# Nanobody variants against the bacterial ribonuclease VapC

Target, VapC: MIAVDTNVLVRYLTNDDVEQARKAMTVLAGPDVILLPHTVLLELEWVLRAAYDLPPETIHRSLLQVLGLANVQIEKADDVAKALSWYESGMDFADALHLALATGVDRLLTFDQRFVKAAKAQGLPVQHIPIPSD

Starting nanobody, numbered sequentially: EVQLVESGGGLVQPGGSLRLSCAASGFNFQYASMSWVRQAPGKGLEWIGRISFSGSTTYNPSLKSLVTISRDNSKNTLYLQMNSLRAEDTATYYCARYRFGSPGGLEDLDIWGQGTTVTVSS

The two are predicted to dock like this:
Amino acid sequence: MIAVDTNVLVRYLTNDDVEQARKAMTVLAGPDVILLPHTVLLELEWVLRAAYDLPPETIHRSLLQVLGLANVQIEKADDVAKALSWYESGMDFADALHLALATGVDRLLTFDQRFVKAAKAQGLPVQHIPIPSD
Amino acid sequence: EVQLVESGGGLVQPGGSLRLSCAASGFNFQYASMSWVRQAPGKGLEWIGRISFSGSTTYNPSLKSLVTISRDNSKNTLYLQMNSLRAEDTATYYCARYRFGSPGGLEDLDIWGQGTTVTVSS
């Protein structure tokens, strides 16, 4: 069992360096089981959005391409699939992943009104923290 | 080594029901959107429907009342339930996988099974 960092996945997905992309493909198609940490998945979405200016639809396809590889494993894979479904519906990926991985909670509290709105559209238990009046 | 293997085909009487299974291997099934497609003898391919990686289903409007697509991710298995079968439902039924993240047309199916034959006859 091995792990790869985010840049290996970026080379695989973007092919922006042909030599490194071929090496990444060899590793990802190789005999080893590859553990993908949640933090690497989170960073991958951010890099594709912030550094490569890719639209959410393209990023969503790219994340599914990596996770669909037979030798790639991720903890809480069913919860990650939920996050990808909410991301497809327009939720910020970090918000979606944090909510999906927060298993067993009654609700998630936040100051982010955009997160609350997106979660409410999906029937999910995200609430803005109320500030008490005195 | 990506494989899709259909089973459950056979002879069934008109008005009968049948459930087809498709066993998937060589990829992470839970992140794949899947389809059933059929081909009647001497005819073209007819798309039956799609089930997304998240479980949402879309059906060919002409077949919608006949069929139900479901999935069991714990068994890496896709199902097609067919009811009230008629002679015109005689066909080879294929399980197929969409390219990951695709919008779900026939042109987006990249892996196909070998098919299972259903014959509806008295």
């Amino acid at each position: 069992m091995i792990a790869v960092d985010t840049n290996v996945l970026v080379r695989y997905l973007t092919n922006d360096d042909v030599e490194q992309a071929r090496k990444a493909m060899t590793v990802l198609a190789g005999p080893d089981v590859i553990l993908l940490p949640h933090t690497v998945l989170l960073e991958l979405e951010w890099v594709l959005r912030a550094a490569y200016d890719l639209p959410p639809e393209t990023i969503h396809r790219s994340l599914l391409q990596v996770l669909g590889l037979a030798n790639v494993q991720i903890e809480k894979a069913d919860d990650v699939a939920k996050a990808l479904s909410w991301y497809e519906s327009g939720m910020d990926f970090a918000d979606a992943l944090h909510l999906a991985l927060a298993t067993g909670v009654d609700r998630l509290l936040t100051f982010d009104q955009r997160f609350v709105k997106a979660a409410k559209a999906q029937g999910l238990p995200v609430q803005h923290i109320p500030i008490p009046s005195d | 080594e990506v494989q899709l293997v259909e089973s459950g085909g056979g002879l069934v009487q008109p008005g009968g029901s049948l459930r087809l299974s498709c066993a998937a291997s060589g990829f992470n099934f839970q992140y794949a959107s899947m389809s059933w497609v059929r081909q009647a003898p001497g005819k073209g391919l007819e798309w039956i429907g799609r089930i997304s990686f998240s479980g949402s289903t879309t059906y060919n409007p002409s077949l919608k009342s006949l069929v139900t697509i479901s999935r069991d991710n714990s068994k890496n298995t896709l199902y097609l339930q067919m009811n009230s079968l008629r002679a015109e439902d005689t066909a080879t039924y294929y399980c197929a996988r969409y390219r990951f993240g695709s919008p779900g047309g026939l042109e987006d199916l990249d892996i196909w099974g070998q098919g299972t034959t259903v014959t509806v006859s008295s």

All structures and binding effects described here are computed predictions, not laboratory measurements.

## Trial 1: p.Asn28Ile

With p.Asn28Ile, the nanobody is predicted to bind far more weakly than the starting design, which remains the incumbent. Binder Asn28, in CDR1, lies against target Gly68 and hydrogen-bonds to the backbone of Leu67, Leu69 and Val72, where a helix runs into a loop. Isoleucine's side chain cannot form such bonds, which probably explains why the variant has no reliable placement.

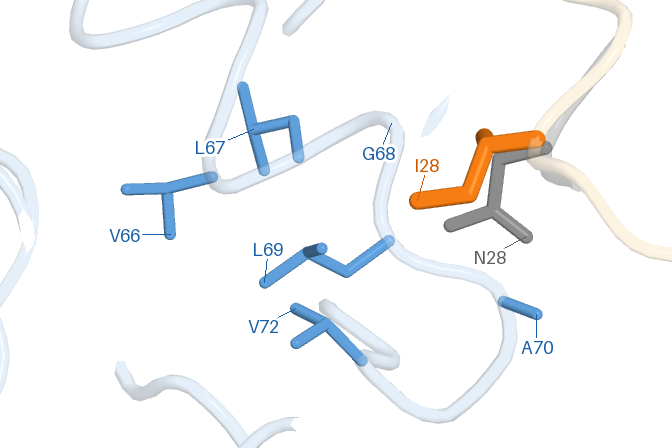
The p.Asn28Ile variant overlaid on the incumbent's pose near target Leu67 to Val72, with the old side chain gray, the new one orange and target residues blue. Each close-up shows one of several predicted models, with close polar atoms joined by dashes; the description keeps to bonds found in a majority of the models.

## Trial 2: p.Tyr31Ala

The p.Tyr31Ala variant scores far below the incumbent. Binder Tyr31, also in CDR1, rests on a hydrophobic patch formed by the target's helical residues Leu64, Leu67, Ala77, Ala81 and Leu84, and hydrogen-bonds to the Ala77 backbone. Alanine's methyl group presumably leaves this patch uncovered, and no trustworthy complex emerges.

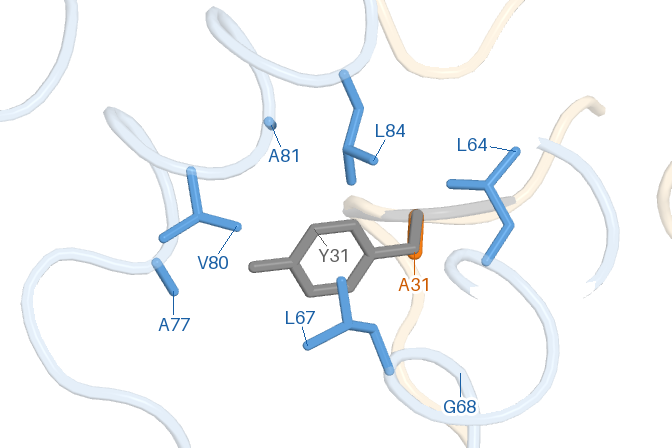
An overlay of p.Tyr31Ala near target Leu64, Leu67, Ala77 and Leu84.

## Trial 3: p.Tyr31His

The modelled interaction gets much weaker with p.Tyr31His. Histidine keeps an aromatic ring, but it is shorter and more polar than tyrosine. It may be unable both to cover the target's leucines and to reach the Ala77 backbone, although its position is too uncertain to tell.

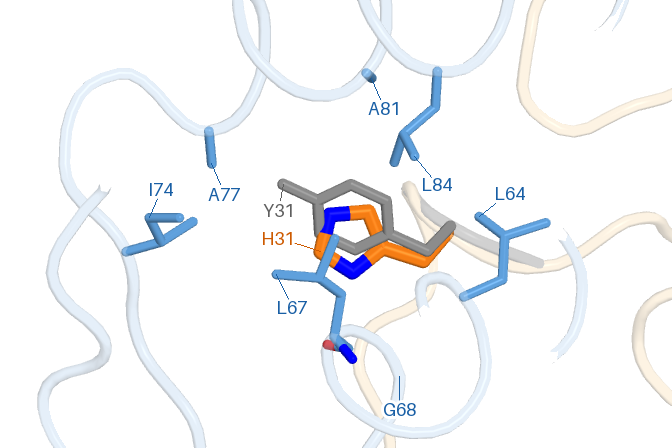
An overlay of p.Tyr31His near target Leu64, Leu67, Ile74 and Ala77.

## Trial 4: p.Tyr31Ser + p.Ser54Thr

Together, p.Tyr31Ser + p.Ser54Thr are expected to give a much weaker binder. In the incumbent, CDR2 residue Ser54 only grazes target Ser85, whereas Tyr31 covers the hydrophobic patch. The variant cannot be placed with confidence. Losing the ring is the likelier cause, given the single edits at position 31, but the threonine's effect is not isolated.

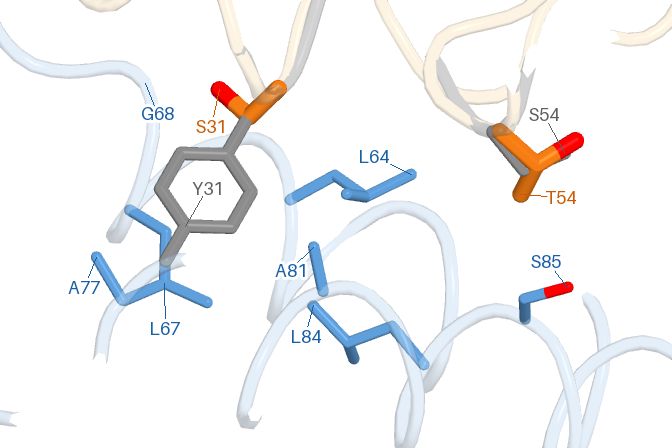
An overlay of p.Tyr31Ser + p.Ser54Thr near target Leu64, Ala77, Leu84 and Ser85.

## Trial 5: p.Phe100Tyr

The p.Phe100Tyr variant is predicted to bind more tightly and becomes the incumbent. Both rings, in CDR3, lie against target Leu64, Gln65 and Gly68, and the added hydroxyl shows no hydrogen bond to the target. Elsewhere, binder Gln30 gains a hydrogen bond to target Asp78, while binder Asn28 loses its bond to the Leu69 backbone. A small shift in pose may contribute, but the local contacts do not explain the gain.

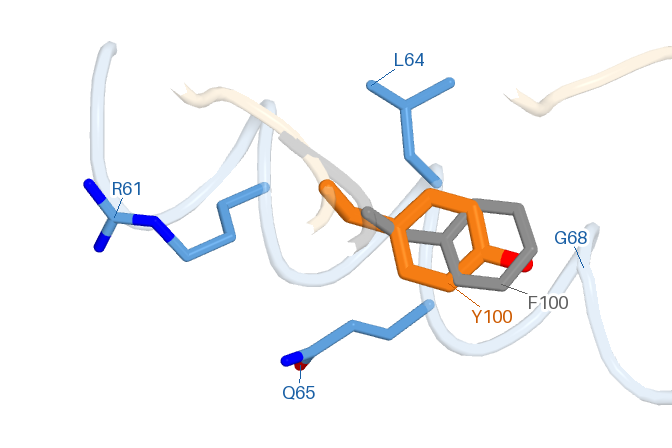
The p.Phe100Tyr edit beside target Arg61, Leu64, Gln65 and Gly68.

## Trial 6: p.Asn28Asp

With p.Asn28Asp, the design scores far below the incumbent, which now carries Tyr100. Binder Asn28 hydrogen-bonds to the target backbone at Leu67, while the aspartate variant has no dependable pose. Aspartate is similar in shape but replaces the amide's hydrogen-bond donor with a negative charge, probably a poor match for backbone carbonyl oxygens at the end of a helix.

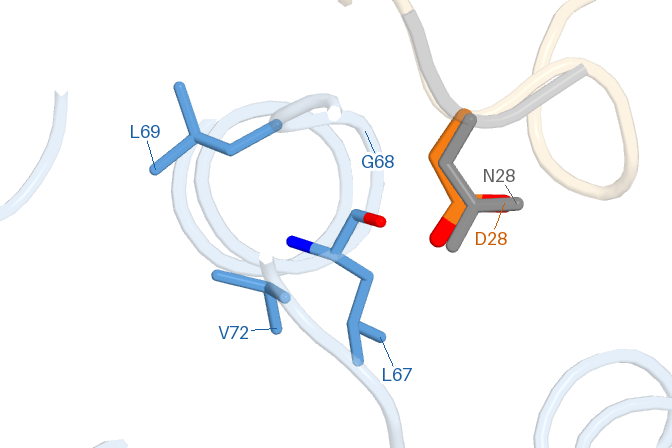
An overlay of p.Asn28Asp near target Leu67, Gly68, Leu69 and Val72.

## Trial 7: p.Tyr100Ser

A weaker binder is expected from p.Tyr100Ser. Serine is probably too small to replace the ring's packing against target Leu64, Gln65 and Gly68, and the arrangement of the complex becomes uncertain. Tyr100 stays in the binder.

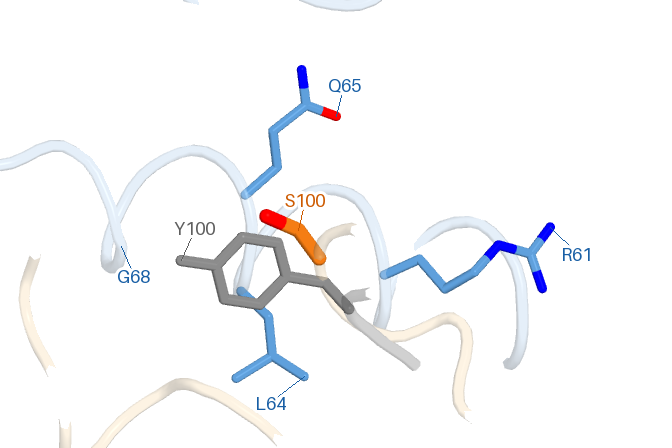
The p.Tyr100Ser edit with target Arg61, Leu64, Gln65 and Gly68.

## Trial 8: p.Asn28Ile + p.Tyr31Val

Under p.Asn28Ile + p.Tyr31Val, the modelled interaction gets far weaker. Neither branched side chain can replace the hydrogen bonds to the target backbone at Leu67 and Ala77, and valine offers the hydrophobic patch less surface than tyrosine. No credible pose results. Since p.Asn28Ile alone is already very damaging in the starting design, valine's share is unknown.

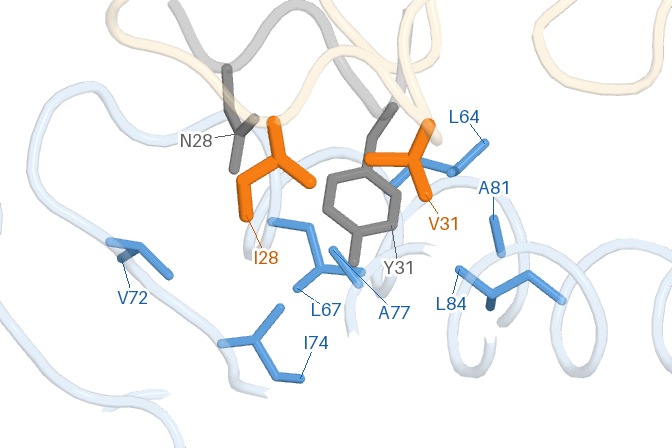
The p.Asn28Ile + p.Tyr31Val edits near target Leu64, Leu67, Val72 and Ala77.

## Trial 9: p.Phe53Arg

The p.Phe53Arg variant is predicted to bind much more weakly. Binder Phe53, in CDR2, sits against the target's helices at His60, Leu64, Ala81, Leu84 and Ser85. Arginine would bring a flexible, charged side chain onto this largely nonpolar surface, a plausible reason why the nanobody no longer finds a well-defined position.

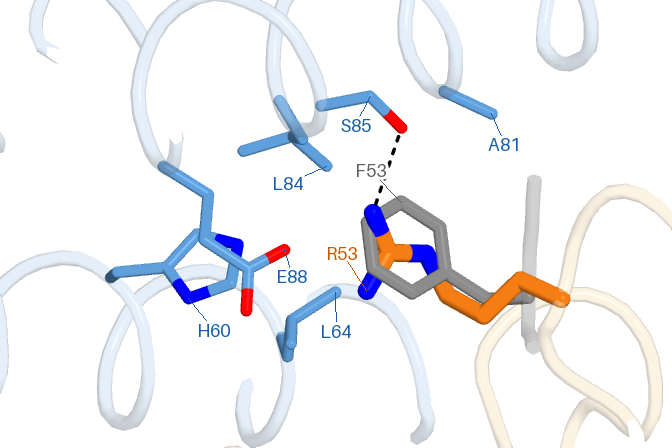
The p.Phe53Arg edit among target His60, Leu64, Leu84 and Glu88.

## Trial 10: p.Tyr31Gly + p.Phe53Ile

The pair p.Tyr31Gly + p.Phe53Ile scores far below the incumbent. It removes both binder rings that share target Leu64, Ala81 and Leu84, probably hollowing out the hydrophobic centre of the interface. New contacts cannot be assigned reliably, nor can the loss be divided between the edits.

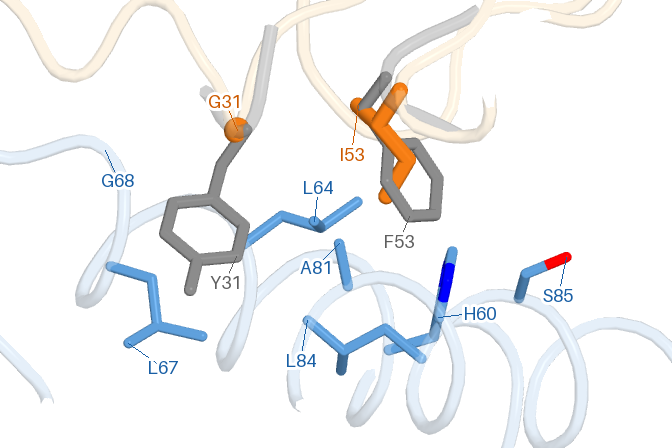
An overlay of p.Tyr31Gly + p.Phe53Ile near target His60, Leu64, Ala81 and Leu84.

## Trial 11: p.Gln30Arg

With p.Gln30Arg, the design is expected to be a much stronger binder, and it becomes the incumbent. Binder Gln30, in CDR1, touches target Ala77 and hydrogen-bonds to Asp78. Arginine instead lies against Asp78 and forms a salt bridge with it. Giving that carboxylate a positively charged partner in place of a neutral one is the likely source of the gain.

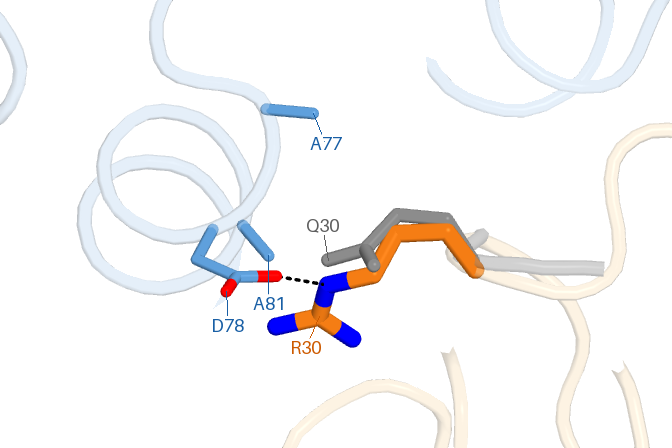
The p.Gln30Arg edit beside target Ala77, Asp78 and Ala81.

## Trial 12: p.Asn28His + p.Phe53Tyr

The modelled interaction gets stronger with p.Asn28His + p.Phe53Tyr, and both edits join Arg30 and Tyr100 in the incumbent. Binder His28 still rests on target Gly68, but hydrogen-bonds to the backbone of Leu69 and Val72 rather than Leu67 and Gly68. Like asparagine, and unlike isoleucine or aspartate, its side chain can donate a hydrogen bond.

Binder Tyr53 keeps the ring against target His60, Leu64, Ala81 and Leu84, while adding hydrogen bonds to His60, Glu88 and the backbone of Leu84 and Ser85. Meanwhile, binder Tyr100 loses contact with Leu64 and Gln65. Both substitutions make chemical sense, but neither is tested alone, so the gain belongs to the pair.

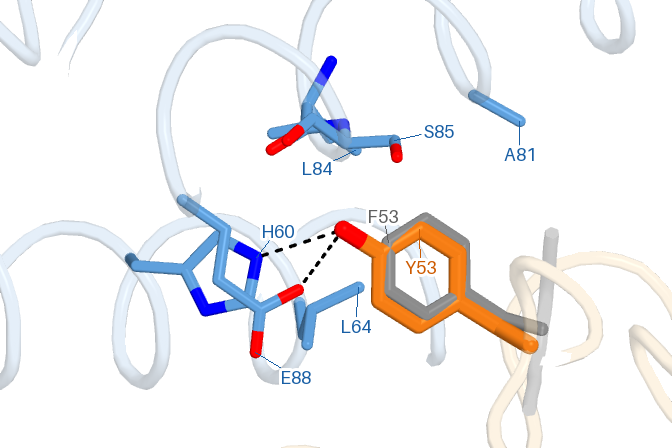
The p.Phe53Tyr edit among target His60, Leu84, Ser85 and Glu88.

## Trial 13: p.Arg99Glu

The p.Arg99Glu variant is predicted to bind far more weakly. Neither side chain at this CDR3 position touches the target consistently, so direct contacts do not explain the result. Elsewhere, binder Tyr31, Tyr53 and Tyr100 lose contact with target Val80, Ala81 and Gly68 respectively, while binder His28 gains interactions with Gly68 and Ala70. The charge reversal may act indirectly, through loop shape or longer-range electrostatics.

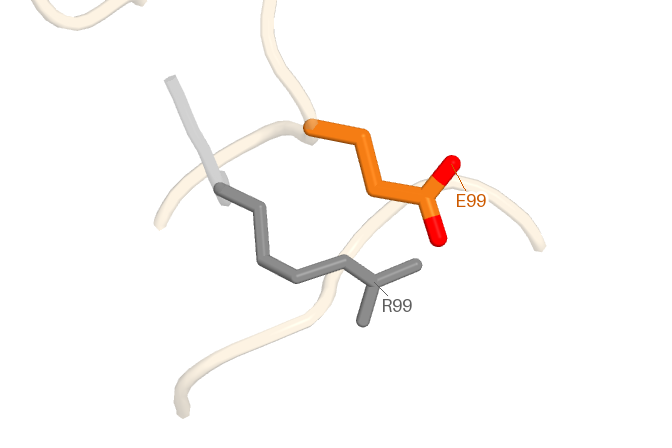
The p.Arg99Glu edit, with no target residue near enough to draw.

## Trial 14: p.Arg30Tyr

With p.Arg30Tyr, the design scores below the incumbent. Tyrosine lies against target Ala77 and Asp78, but arginine's salt bridge to Asp78 and its contact with Ala81 are gone. Ring packing apparently cannot make up for the charge pair, even with a new contact between binder Tyr53 and target Ser85.

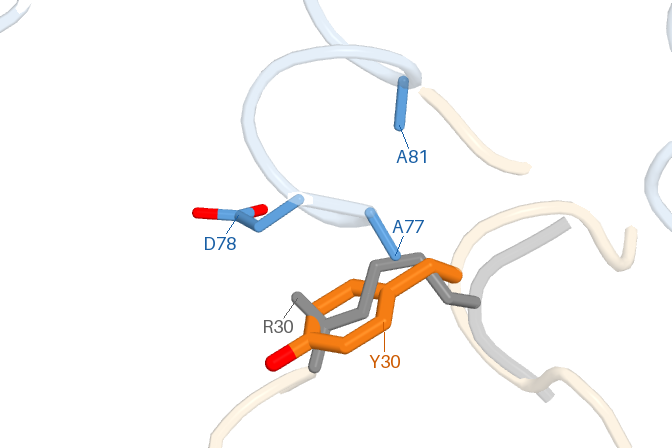
The p.Arg30Tyr edit next to target Ala77, Asp78 and Ala81.

## Trial 15: p.Arg30Ser

The p.Arg30Ser variant is expected to be a weaker binder. Serine hydrogen-bonds to target Asp78, and binder Tyr53 again picks up Ser85, but arginine's packing and salt bridge disappear. As with glutamine, a neutral hydrogen bond seems to be worth less here than a charged one.

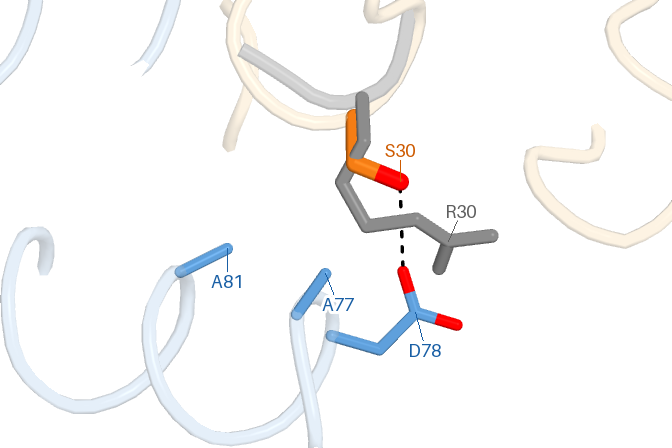
The p.Arg30Ser edit with target Ala77, Asp78 and Ala81.

## Trial 16: p.Arg30Leu

The modelled interaction gets much weaker with p.Arg30Leu. Leucine touches target Ala77, Asp78 and Ala81 but forms no salt bridge. Unlike every other residue tried here, it offers the carboxylate no polar group, which may explain the larger drop. Nearby contacts also shift: binder Tyr31 loses target Ala77 and Val80, binder Tyr53 trades packing on Ala81 for Ser85, and binder His28 gains Ala70. Arg30 stays.

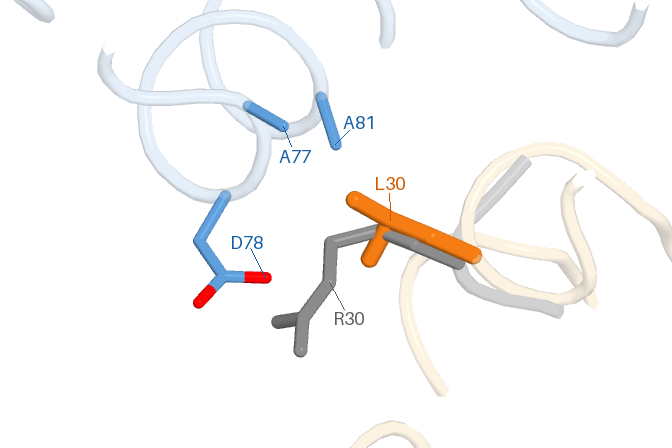
The p.Arg30Leu edit near target Ala77, Asp78 and Ala81.

## The design with p.Asn28His + p.Gln30Arg + p.Phe53Tyr + p.Phe100Tyr

The best design is the incumbent from trial 12. It has a confidently modelled interface and is predicted to bind far more tightly than the starting nanobody.

Final sequence: EVQLVESGGGLVQPGGSLRLSCAASGFHFRYASMSWVRQAPGKGLEWIGRISYSGSTTYNPSLKSLVTISRDNSKNTLYLQMNSLRAEDTATYYCARYRYGSPGGLEDLDIWGQGTTVTVSS

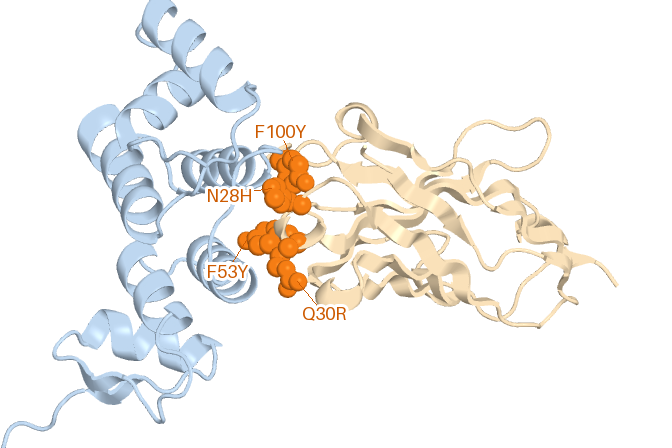
The whole final complex, with the target pale blue, the binder pale orange and side chains that differ from the start as orange spheres.

## What VapC wants from a binder

The predictions favor aromatic rings on the target's hydrophobic helical surface, flanked by well-matched polar groups. Binder position 31 calls for tyrosine, which covers the patch around target Leu64, Leu67 and Leu84 while bonding to the Ala77 backbone. Position 53 suits a ring too, and tyrosine there also reaches target His60 and Glu88.

On the flanks, binder position 30 does best with arginine opposite target Asp78, and position 28 with a hydrogen-bond donor for the backbone around target Gly68: asparagine, or histidine as tested alongside Tyr53. Tyrosine is preferred at binder position 100, although it ends up touching only Gly68.

On the binder, the predictions argue against small residues or histidine at 31, isoleucine or aspartate at 28, arginine at 53, serine at 100, and uncharged residues at 30, especially leucine. They also favor keeping Arg99 over glutamate, even though it has no steady contact with the target.